A binder at this site on a HEPN domain-containing protein from Spirosoma faces two kinds of chemistry at once: a loop with exposed backbone polar groups, and neighbouring helices where hydrophobic side chains lie among charged ones. The binder is an antibody Fv. All structures and outcomes here come from computational prediction and evaluation of the interface, not from measurement.

Target sequence: MSRTKDDLISYRVERAYGTLQTAKKLAESGDWNGVANRLYYACFYAVLALLAKNDMDTYTHKGVKSMLNQHFIKSGLVDVVWGKIYQKLFDNRNEADYEDFIDFDEEKIGAFVEDAENFIKLITSLAKQ

Starting Fv: VH: QVQLTESGPGLVAPSQSLSITCTVSGFPVSDYLYHWVRQPPGKGLEWLVVIYVGGRKLYNSALKSRLSISKDNSKSQVFLKMNSLQTDDTAMYYCARDSVMSYWGQGTTLTVSS VL: DIELTQSPATLSVTPGDSVSLSCRASQSVNKFLHWYQQKSHESPRLLIKYARFSDSGIPSRFSGSGSGTDFTLSINSVETEDFGMYFCQQQLEIPLTFGGGTKLEIK

Here is the predicted structure of the unmutated complex.
Amino acid sequence: MSRTKDDLISYRVERAYGTLQTAKKLAESGDWNGVANRLYYACFYAVLALLAKNDMDTYTHKGVKSMLNQHFIKSGLVDVVWGKIYQKLFDNRNEADYEDFIDFDEEKIGAFVEDAENFIKLITSLAKQ
Amino acid sequence: QVQLTESGPGLVAPSQSLSITCTVSGFPVSDYLYHWVRQPPGKGLEWLVVIYVGGRKLYNSALKSRLSISKDNSKSQVFLKMNSLQTDDTAMYYCARDSVMSYWGQGTTLTVSS
Amino acid sequence: DIELTQSPATLSVTPGDSVSLSCRASQSVNKFLHWYQQKSHESPRLLIKYARFSDSGIPSRFSGSGSGTDFTLSINSVETEDFGMYFCQQQLEIPLTFGGGTKLEIK
């Protein structure tokens, strides 16, 4: 039972960082809508690793956000600033995927690359504790 | 309204042990994580220990052998126990809540004097 | 342990001046650096978290910047209530550590 849990956590952490690297490559090529998408998913996989560490299961985007807020942000373990960043990444992904004629650029999305990287560092450190 | 209030014995002789209490109100003590931080007179801040919601504890390794932290949910209290007190343990002792220490008590002074 | 070195140790200013306080880490702490204010006979008060985010209720004249090893707390147009001690604190590694402080005092 615990061996598969540790493997799942490690897999999700690896996927979070791999997805972040993809976002950075998209930024180099100027695909900022792609960056918005990949930054969200990188953070999403980091939160999934934290949920796995805490024996929590959900796979919906809203469910993951709800569990992050209810169990980690409300308790003060994860500061509210990171909840605000996750919400903004969630919203940016939604706009990038569904909104016609939305073109993100470096000015709109570039600052979130560092925010997402630091979010992932924080969340995965809690998942490995 | 979030409040943390520290209390302790004030004056203690060297080599003794003591317990310092953080009493909380405005929220359930069981729902949050807590730090203890001390400040010698006229000096800076030294982090001592954290207790997480699930009960996991992390100690400043320099002091780990002499410290323990615990919670009593029924009393809305967090405790710091210190053993083998020395004069250089004289300080203001604070409890703080949240990982970024967003809320602090007013502190309680401990004086260790022979 | 990660050491935080604050400079200057004392900063004497007139109300209305703008100032910058420095914190340097012995190794990278990324953005995991916080700033606290401590007035005489009071407990610390969180000002800036994760290098640049203001805590709730903090006046806009306080701002933070930096990443890695070099961090700055800026106070635009110092007010009389701002005099006191300022500490930086890193949250990257246990033990959590504080800088030695900068005293902001009236000139």
């Amino acid at each position: 039972m615990s061996r598969t849990k540790d493997d799942l956590i490690s897999y999700r952490v690896e996927r979070a960082y791999g997805t972040l690297q993809t976002a950075k490559k998209l930024a180099e090529s100027g695909d900022w809508n792609g960056v918005a998408n990949r930054l969200y998913y990188a953070c999403f996989y980091a939160v999934l690793a934290l949920l796995a560490k805490n024996d929590m299961d959900t796979y919906t985007h809203k469910g993951v956000k709800s569990m992050l807020n209810q169990h980690f942000i409300k308790s003060g373990l994860v500061d509210v600033v990171w909840g605000k960043i996750y919400q903004k990444l969630f919203d940016n992904r939604n706009e990038a995927d569904y909104e016609d004629f939305i073109d993100f650029d470096e000015e709109k999305i570039g600052a979130f690359v560092e925010d997402a990287e630091n979010f992932i560092k924080l969340i995965t450190s809690l998942a490995k504790q | 309204q979030v409040q943390l209030t520290e209390s302790g014995p004030g004056l203690v002789a060297p080599s003794q042990s003591l317990s310092i209490t953080c009493t909380v109100s405005g929220f359930p003590v069981s729902d949050y994580l807590y730090h203890w931080v001390r400040q010698p007179p006229g000096k800076g801040l030294e982090w001592l220990v954290v207790i997480y919601v699930g009960g996991r504890k992390l100690y400043n390794s320099a002091l780990k052998s002499r410290l323990s932290i615990s919670k009593d949910n029924s009393k809305s209290q967090v405790f710091l126990k210190m053993n083998s007190l020395q004069t250089d343990d004289t300080a203001m002792y604070y409890c703080a809540r949240d990982s970024v220490m967003s809320y602090w008590g007013q502190g309680t002074t401990l004086t260790v004097s022979s | 342990d990660i050491e935080l070195t604050q400079s200057p140790a004392t900063l004497s200013v007139t109300p209305g001046d703008s100032v910058s306080l420095s914190c340097r880490a012995s190794q990278s702490v990324n953005k995991f650096l916080h700033w606290y204010q401590q007035k005489s006979h009071e407990s610390p008060r969180l000002l800036i978290k994760y290098a640049r985010f203001s805590d709730s209720g903090i006046p806009s004249r306080f701002s933070g910047s930096g990443s890695g090893t070099d961090f700055t707390l800026s106070i635009n147009s110092v007010e009389t209530e701002d005099f006191g001690m300022y500490f930086c604190q890193q949250q990257l590694e246990i033990p959590l550590t504080f800088g030695g402080g900068t005293k902001l005092e009236i000139k």

H: and L: mark the binder's heavy and light chains, each numbered sequentially, and residues without a prefix are the target's. In the starting design, which is the first baseline, the heavy chain covers the loop around Gly76, the light chain lies across the helices, and the two meet at Asp79.

Trial 1 puts tyrosine in place of L:Lys31, asparagine in place of L:Lys49 and threonine in place of L:Phe53. It ranks far lower, with no reliable binding pose. The swaps remove the lysines that pair with Glu114 and Asp79, along with the ring against Val81, and any of these losses could contribute.

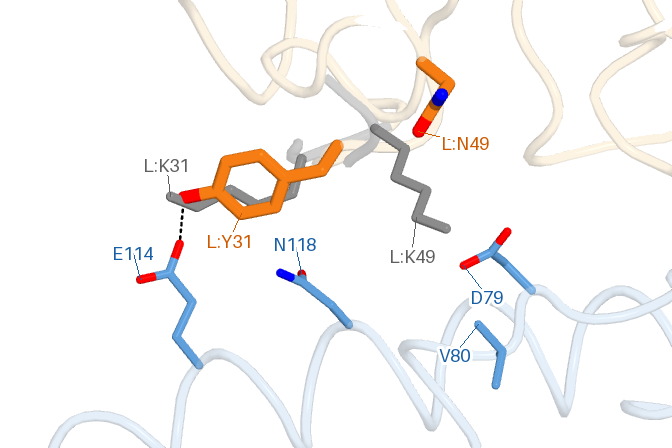
Tyrosine in place of L:Lys31 and asparagine in place of L:Lys49, with old side chains gray, new ones orange and target residues, including Asp79 and Glu114, blue. Only one of the repeated predictions is pictured each time, with dashes for its possible hydrogen bonds; the text follows the consensus of the predictions, so the two can differ.

Trial 2 has glutamate in place of H:Tyr52, threonine in place of H:Val100 and isoleucine in place of L:Val29, and is a better predicted binder. In CDR-H3, threonine keeps valine's shape and its contact with Asp79 while adding a hydrogen bond to it, a plausible source of the gain. H:Glu52 only grazes Leu77, where tyrosine packed, and L:29 stays off the target. All three swaps enter the baseline.

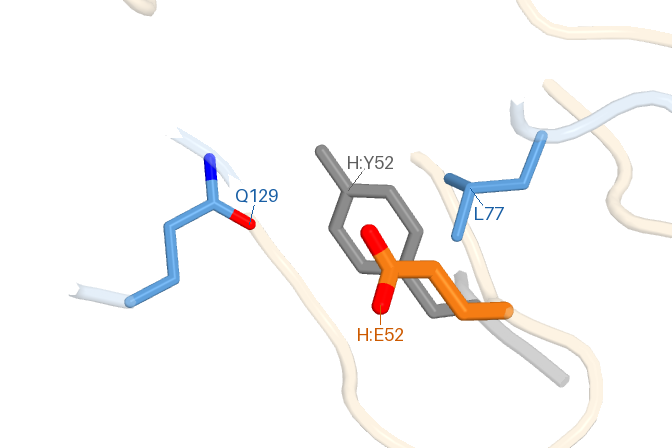
Glutamate in place of H:Tyr52, beside Leu77 and Gln129.

With valine in place of H:Leu33, tyrosine in place of L:Phe32 and proline in place of L:Arg52, trial 3 ranks much lower. The valine bonds backbone to backbone with Ser75, and the tyrosine hydrogen-bonds to the backbone of Asn118 and Leu122. These gains apparently cannot offset the loss of the arginine's salt bridge to Asp115 and of CDR-L1 packing against Lys121.

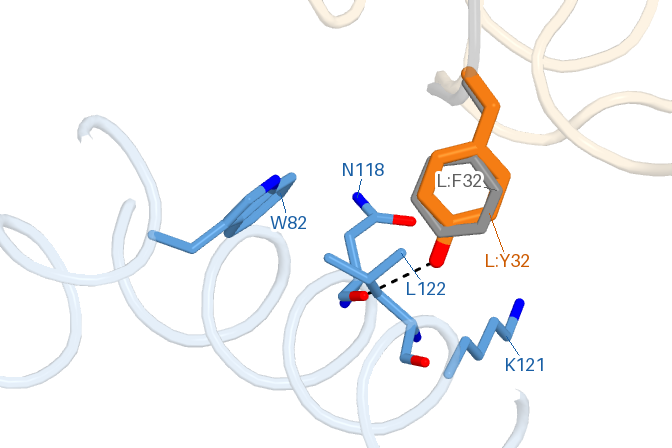
Tyrosine in place of L:Phe32, with Asn118, Lys121 and Leu122.

Trial 4 tests serine in place of H:Asp31, glutamate in place of H:Val53 and glycine in place of L:Phe32. The result is a far poorer predicted binder. The glutamate settles against Ser75, but glycine has no side chain to cover Asn118, Lys121 and Leu122 as the ring did, which is probably the main cost.

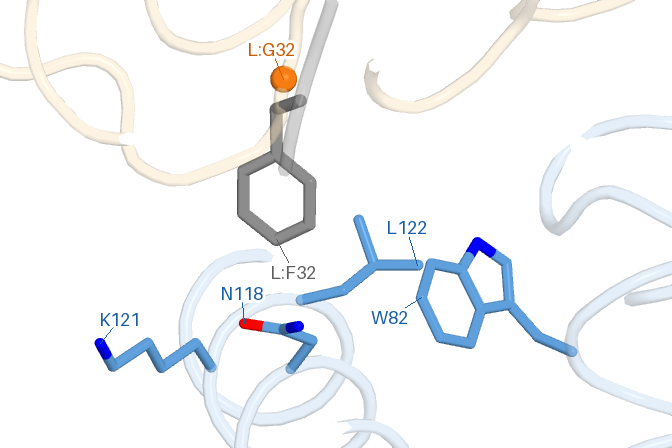
Glycine in place of L:Phe32, with Trp82, Asn118, Lys121 and Leu122.

In trial 5, asparagine in place of H:Asp31, arginine in place of L:Lys49 and tryptophan in place of L:Tyr50 make a poorer predicted binder. Arginine keeps this framework position's salt bridge to Asp79 but loses its packing there. The tryptophan retains tyrosine's contacts, hydrogen-bonds to Asp79 and reaches Leu122, so the contacts do not clearly explain the drop.

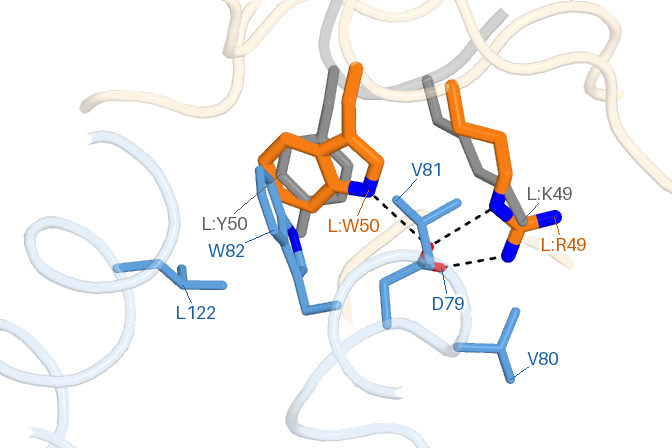
Tryptophan in place of L:Tyr50 and arginine in place of L:Lys49, around Asp79, Val81 and Trp82.

Trial 6 puts aspartate in place of H:Ser102 and serine in place of both L:Asn30 and L:Lys31. It ranks higher. In CDR-L1, the asparagine rested against Lys121, and the lysine against Glu114 and Asn118. Now L:Ser30 hydrogen-bonds to Lys121 and L:Ser31 to Asn118, suggesting that short hydroxyl side chains suit this polar helix face. The gain comes although L:Phe32 leaves Asn118 and H:Asp102 brings a like charge near Asp79. All three swaps carry forward.

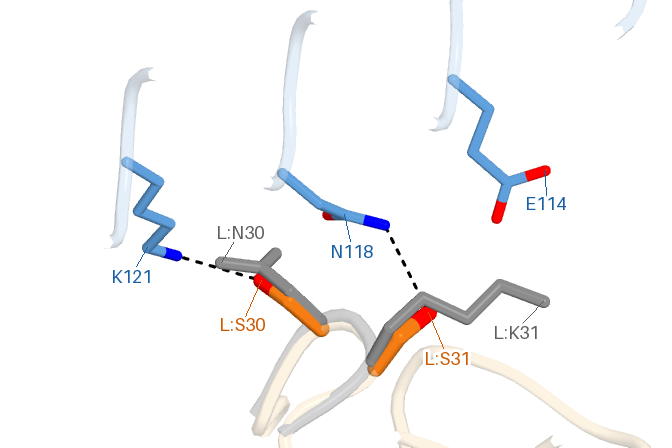
Serine in place of L:Asn30 and L:Lys31, with Glu114, Asn118 and Lys121.

Trial 7, with leucine in place of H:Arg56, alanine in place of L:Ser31 and tyrosine in place of L:Phe53, ranks below the new baseline. Leucine and alanine cannot make the side-chain hydrogen bonds that held Gln129 and Asn118, respectively. A tyrosine hydrogen bond to Asp115 and a new salt bridge from L:Arg52 to Glu114 seem insufficient compensation.

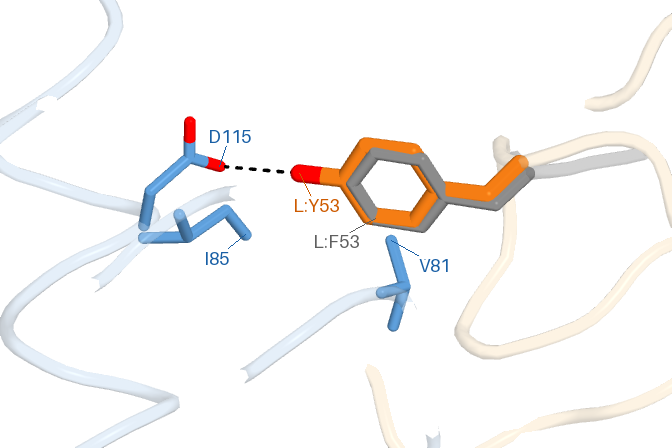
Tyrosine in place of L:Phe53, near Val81, Ile85 and Asp115.

Trial 8 combines serine in place of H:Asp31 with leucine in place of H:Arg56 and tyrosine in place of L:Phe53. This is a much poorer predicted binder, and its placement on the target is uncertain. H:Asp31 only brushed Ser75, so the old contacts do not explain why it falls further than trial 7.

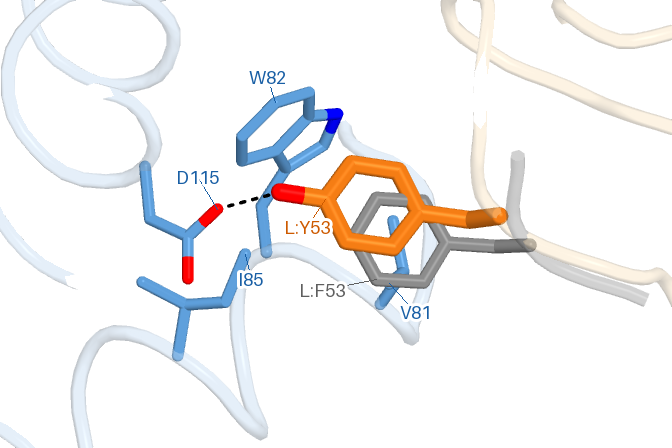
Tyrosine in place of L:Phe53, with Val81, Trp82, Ile85 and Asp115.

Trial 9 uses arginine in place of L:Tyr50, leucine in place of L:Phe53 and phenylalanine in place of L:Leu92. It ranks far lower and has no dependable pose. L:Leu92 made no lasting contact, whereas the CDR-L2 rings together covered Val81, Trp82 and Ile85. A charged side chain and a smaller aliphatic one may fit that hydrophobic patch badly.

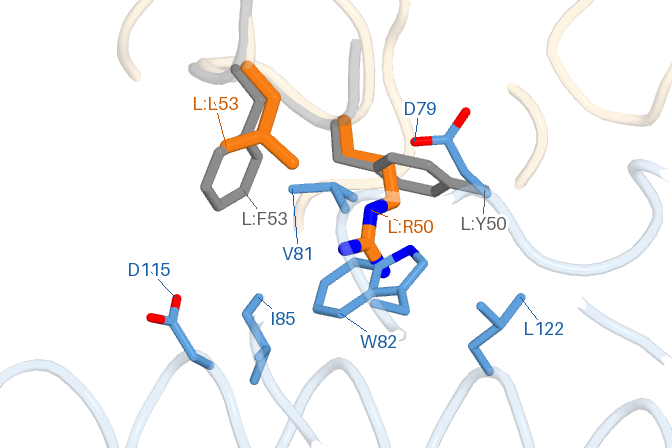
Arginine in place of L:Tyr50 and leucine in place of L:Phe53, laid onto the baseline pose near Val81, Trp82 and Ile85.

Tyrosine in place of H:Asp31, leucine in place of L:Ser30 and aspartate in place of L:Lys49 make trial 10 a far poorer predicted binder. No trustworthy pose emerges. In the baseline arrangement, the aspartate would turn attraction to Asp79 into repulsion, and the leucine would forfeit the hydrogen bond to Lys121.

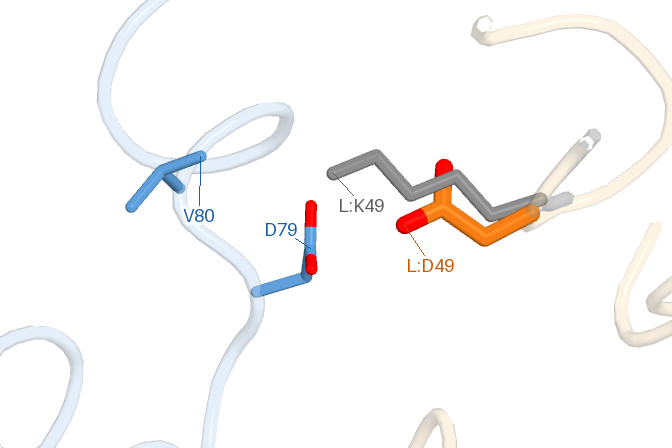
Aspartate in place of L:Lys49, laid onto the baseline pose beside Asp79 and Val80.

Trial 11 has threonine in place of H:Leu33 and tryptophan in place of L:Phe32. It ranks much lower, leaving the binding geometry unresolved. The leucine lay against Gly76 and Leu77, and the phenylalanine against Lys121 and Leu122. Threonine may offer too little hydrophobic surface, or tryptophan too much bulk.

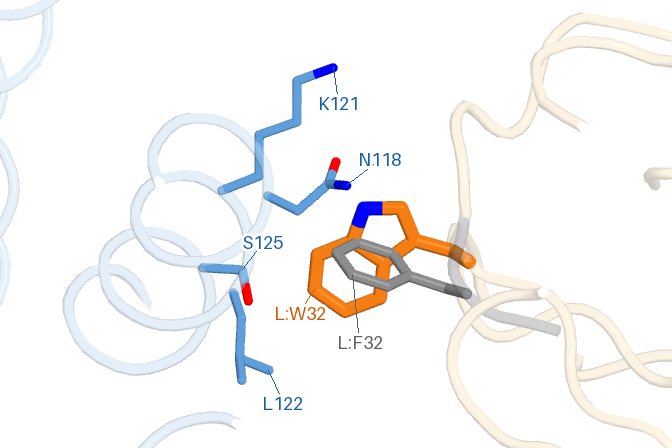
Tryptophan in place of L:Phe32, with Asn118, Lys121, Leu122 and Ser125.

Trial 12 puts phenylalanine in place of H:Tyr32, leucine in place of L:Phe32 and arginine in place of L:Leu92, giving a poorer predicted binder. H:Phe32 still meets Ser75, and the arginine only skims Ser125. L:Leu32 holds Leu122 but not Lys121, while the hydrogen bonds from L:Ser30 to Lys121 and H:Thr100 to Asp79 disappear. Leucine seems to do only part of the ring's job.

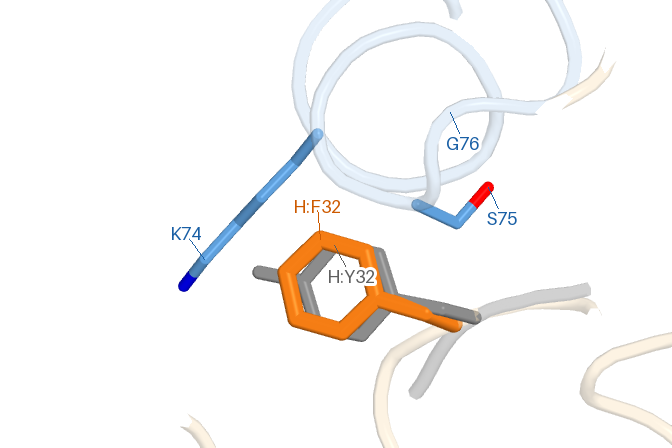
Phenylalanine in place of H:Tyr32, beside Lys74, Ser75 and Gly76.

Trial 13 tests proline in place of H:Val53 and asparagine in place of H:Asp98. It is a better predicted binder. In CDR-H2, proline sits against Ser75, which valine scarcely reached, and in CDR-H3 asparagine keeps the contact with Gly76. H:Leu33 gains a backbone-to-backbone hydrogen bond with Ser75, and H:Glu52 closes on Leu77. Proline may steady its loop, and a neutral amide may be easier to bury than a carboxylate, though their effects cannot be separated. Both join the baseline.

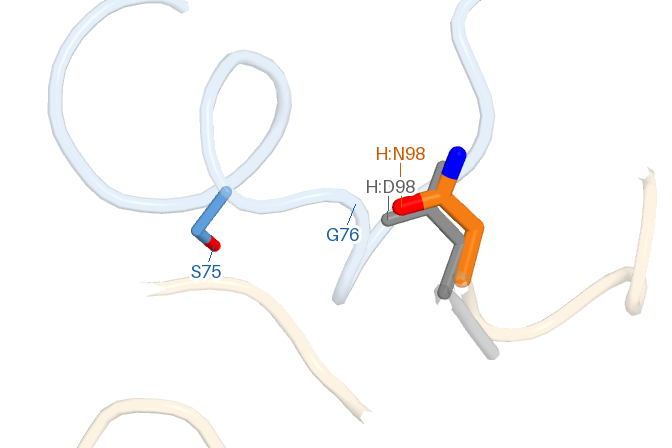
Asparagine in place of H:Asp98, next to Ser75 and Gly76.

With phenylalanine in place of H:Tyr32, aspartate in place of H:Thr100 and tyrosine in place of L:Arg52, trial 14 ranks far lower. Its pose is too uncertain to read. Charge is a likely cause, since the aspartate would face Asp79 and tyrosine cannot supply the salt bridge to Asp115.

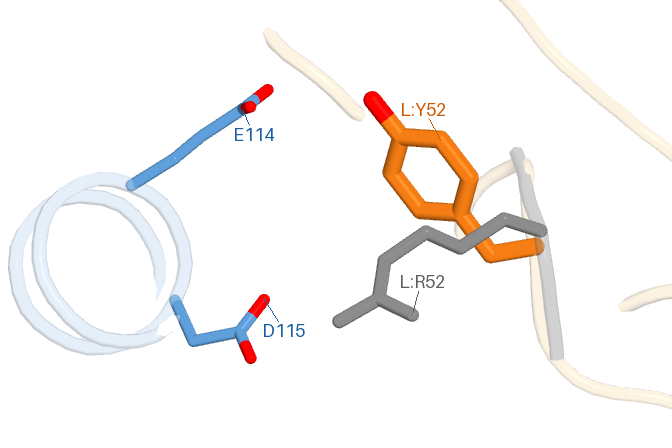
Tyrosine in place of L:Arg52, laid onto the baseline pose near Glu114 and Asp115.

Trial 15 has leucine in place of H:Asp31, glycine in place of H:Asn98 and arginine in place of L:Lys49, and is a much poorer predicted binder. The arginine keeps the Asp79 salt bridge and reaches Val81, but glycine hardly meets Gly76. H:Leu33 and H:Ser99 lose their hold on Leu77 as other loop contacts form, including H:Tyr32 with the Lys74 backbone. This altered seating may be the cost.

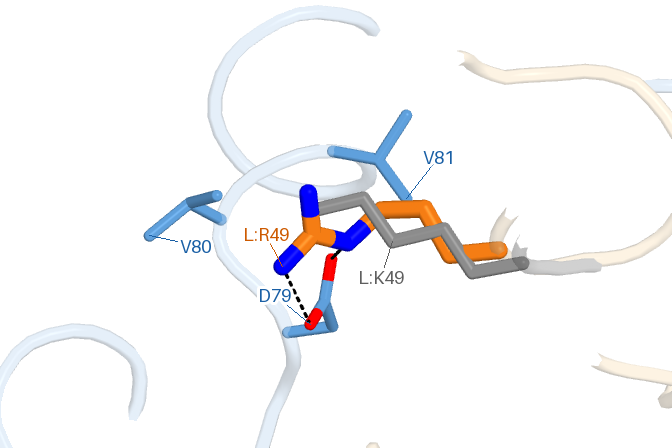
Arginine in place of L:Lys49, with Asp79, Val80 and Val81.

Trial 16 uses asparagine in place of H:Asp31, phenylalanine in place of L:Tyr50 and tyrosine in place of L:Phe53. It ranks lower. Both rings keep their packing partners, L:Tyr53 adds a hydrogen bond to Asp115, and H:31 remains at the fringe of Ser75. The contacts leave this decline unexplained.

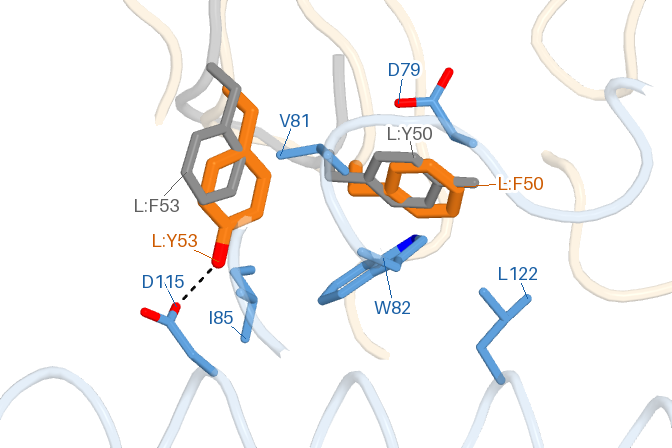
Phenylalanine in place of L:Tyr50 and tyrosine in place of L:Phe53, around Val81, Trp82, Ile85 and Asp115.

In trial 17, histidine in place of H:Asn98, phenylalanine in place of H:Thr100 and asparagine in place of L:Lys49 give a far poorer predicted binder with no credible pose. The swaps strip Asp79 of the threonine hydroxyl and the lysine charge, and the larger CDR-H3 side chains may also crowd the target loop.

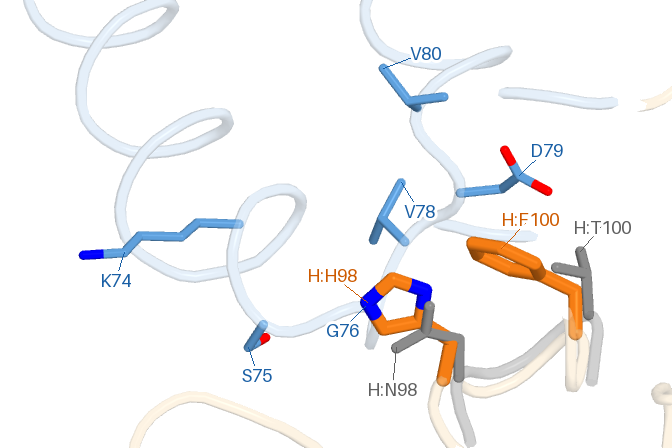
Phenylalanine in place of H:Thr100 and histidine in place of H:Asn98, near Ser75, Gly76 and Asp79.

The best design overall is that of trial 13, which also carries the swaps of trials 2 and 6. It ranks far higher than the start, and its interface is predicted with confidence.

Final Fv: VH: QVQLTESGPGLVAPSQSLSITCTVSGFPVSDYLYHWVRQPPGKGLEWLVVIEPGGRKLYNSALKSRLSISKDNSKSQVFLKMNSLQTDDTAMYYCARNSTMDYWGQGTTLTVSS VL: DIELTQSPATLSVTPGDSVSLSCRASQSISSFLHWYQQKSHESPRLLIKYARFSDSGIPSRFSGSGSGTDFTLSINSVETEDFGMYFCQQQLEIPLTFGGGTKLEIK

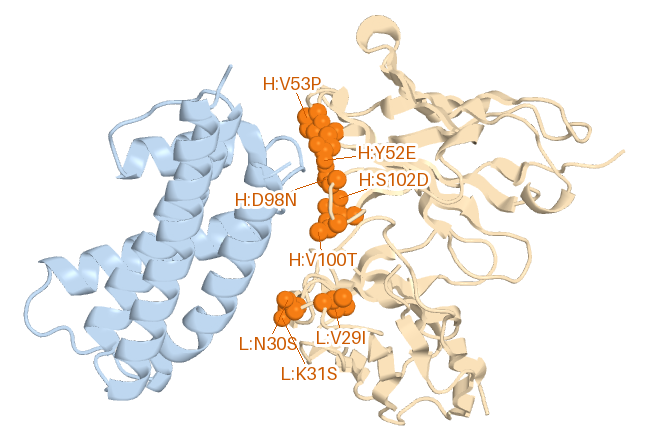
The whole final complex, with the target pale blue, the binder pale orange and side chains that differ from the start as orange spheres.

Because every trial changes several residues, preferences at single positions are inferences. Along the target loop from Ser75 to Leu77, the predictions favor a close fit with hydrogen bonds to the backbone, supplied by H:Leu33 and H:Ser99 and surrounded by H:Tyr32, H:Glu52, a compact proline at H:53 and a neutral amide at H:98. At Asp79 they favor a small hydroxyl side chain at H:100 and lysine at L:49.

On the helices, they favor aromatic rings over the hydrophobic residues: L:Tyr50 on Val81 and Trp82, L:Phe53 on Val81 and Ile85, and L:Phe32 on Leu122 and neighbouring Lys121. The polar rim is best matched by serines at L:30 and L:31 for Lys121 and Asn118, and arginines at L:52 and H:56 for Asp115 and Gln129.

The predictions disfavor designs that put an acid at L:49 or H:100, although one at H:102 is tolerated near Asp79. They also disfavor those that give up the salt bridge to Asp79 or Asp115, cut L:32 or H:98 down to glycine, or alter the light-chain interface rings, even when the new ring adds a hydrogen bond.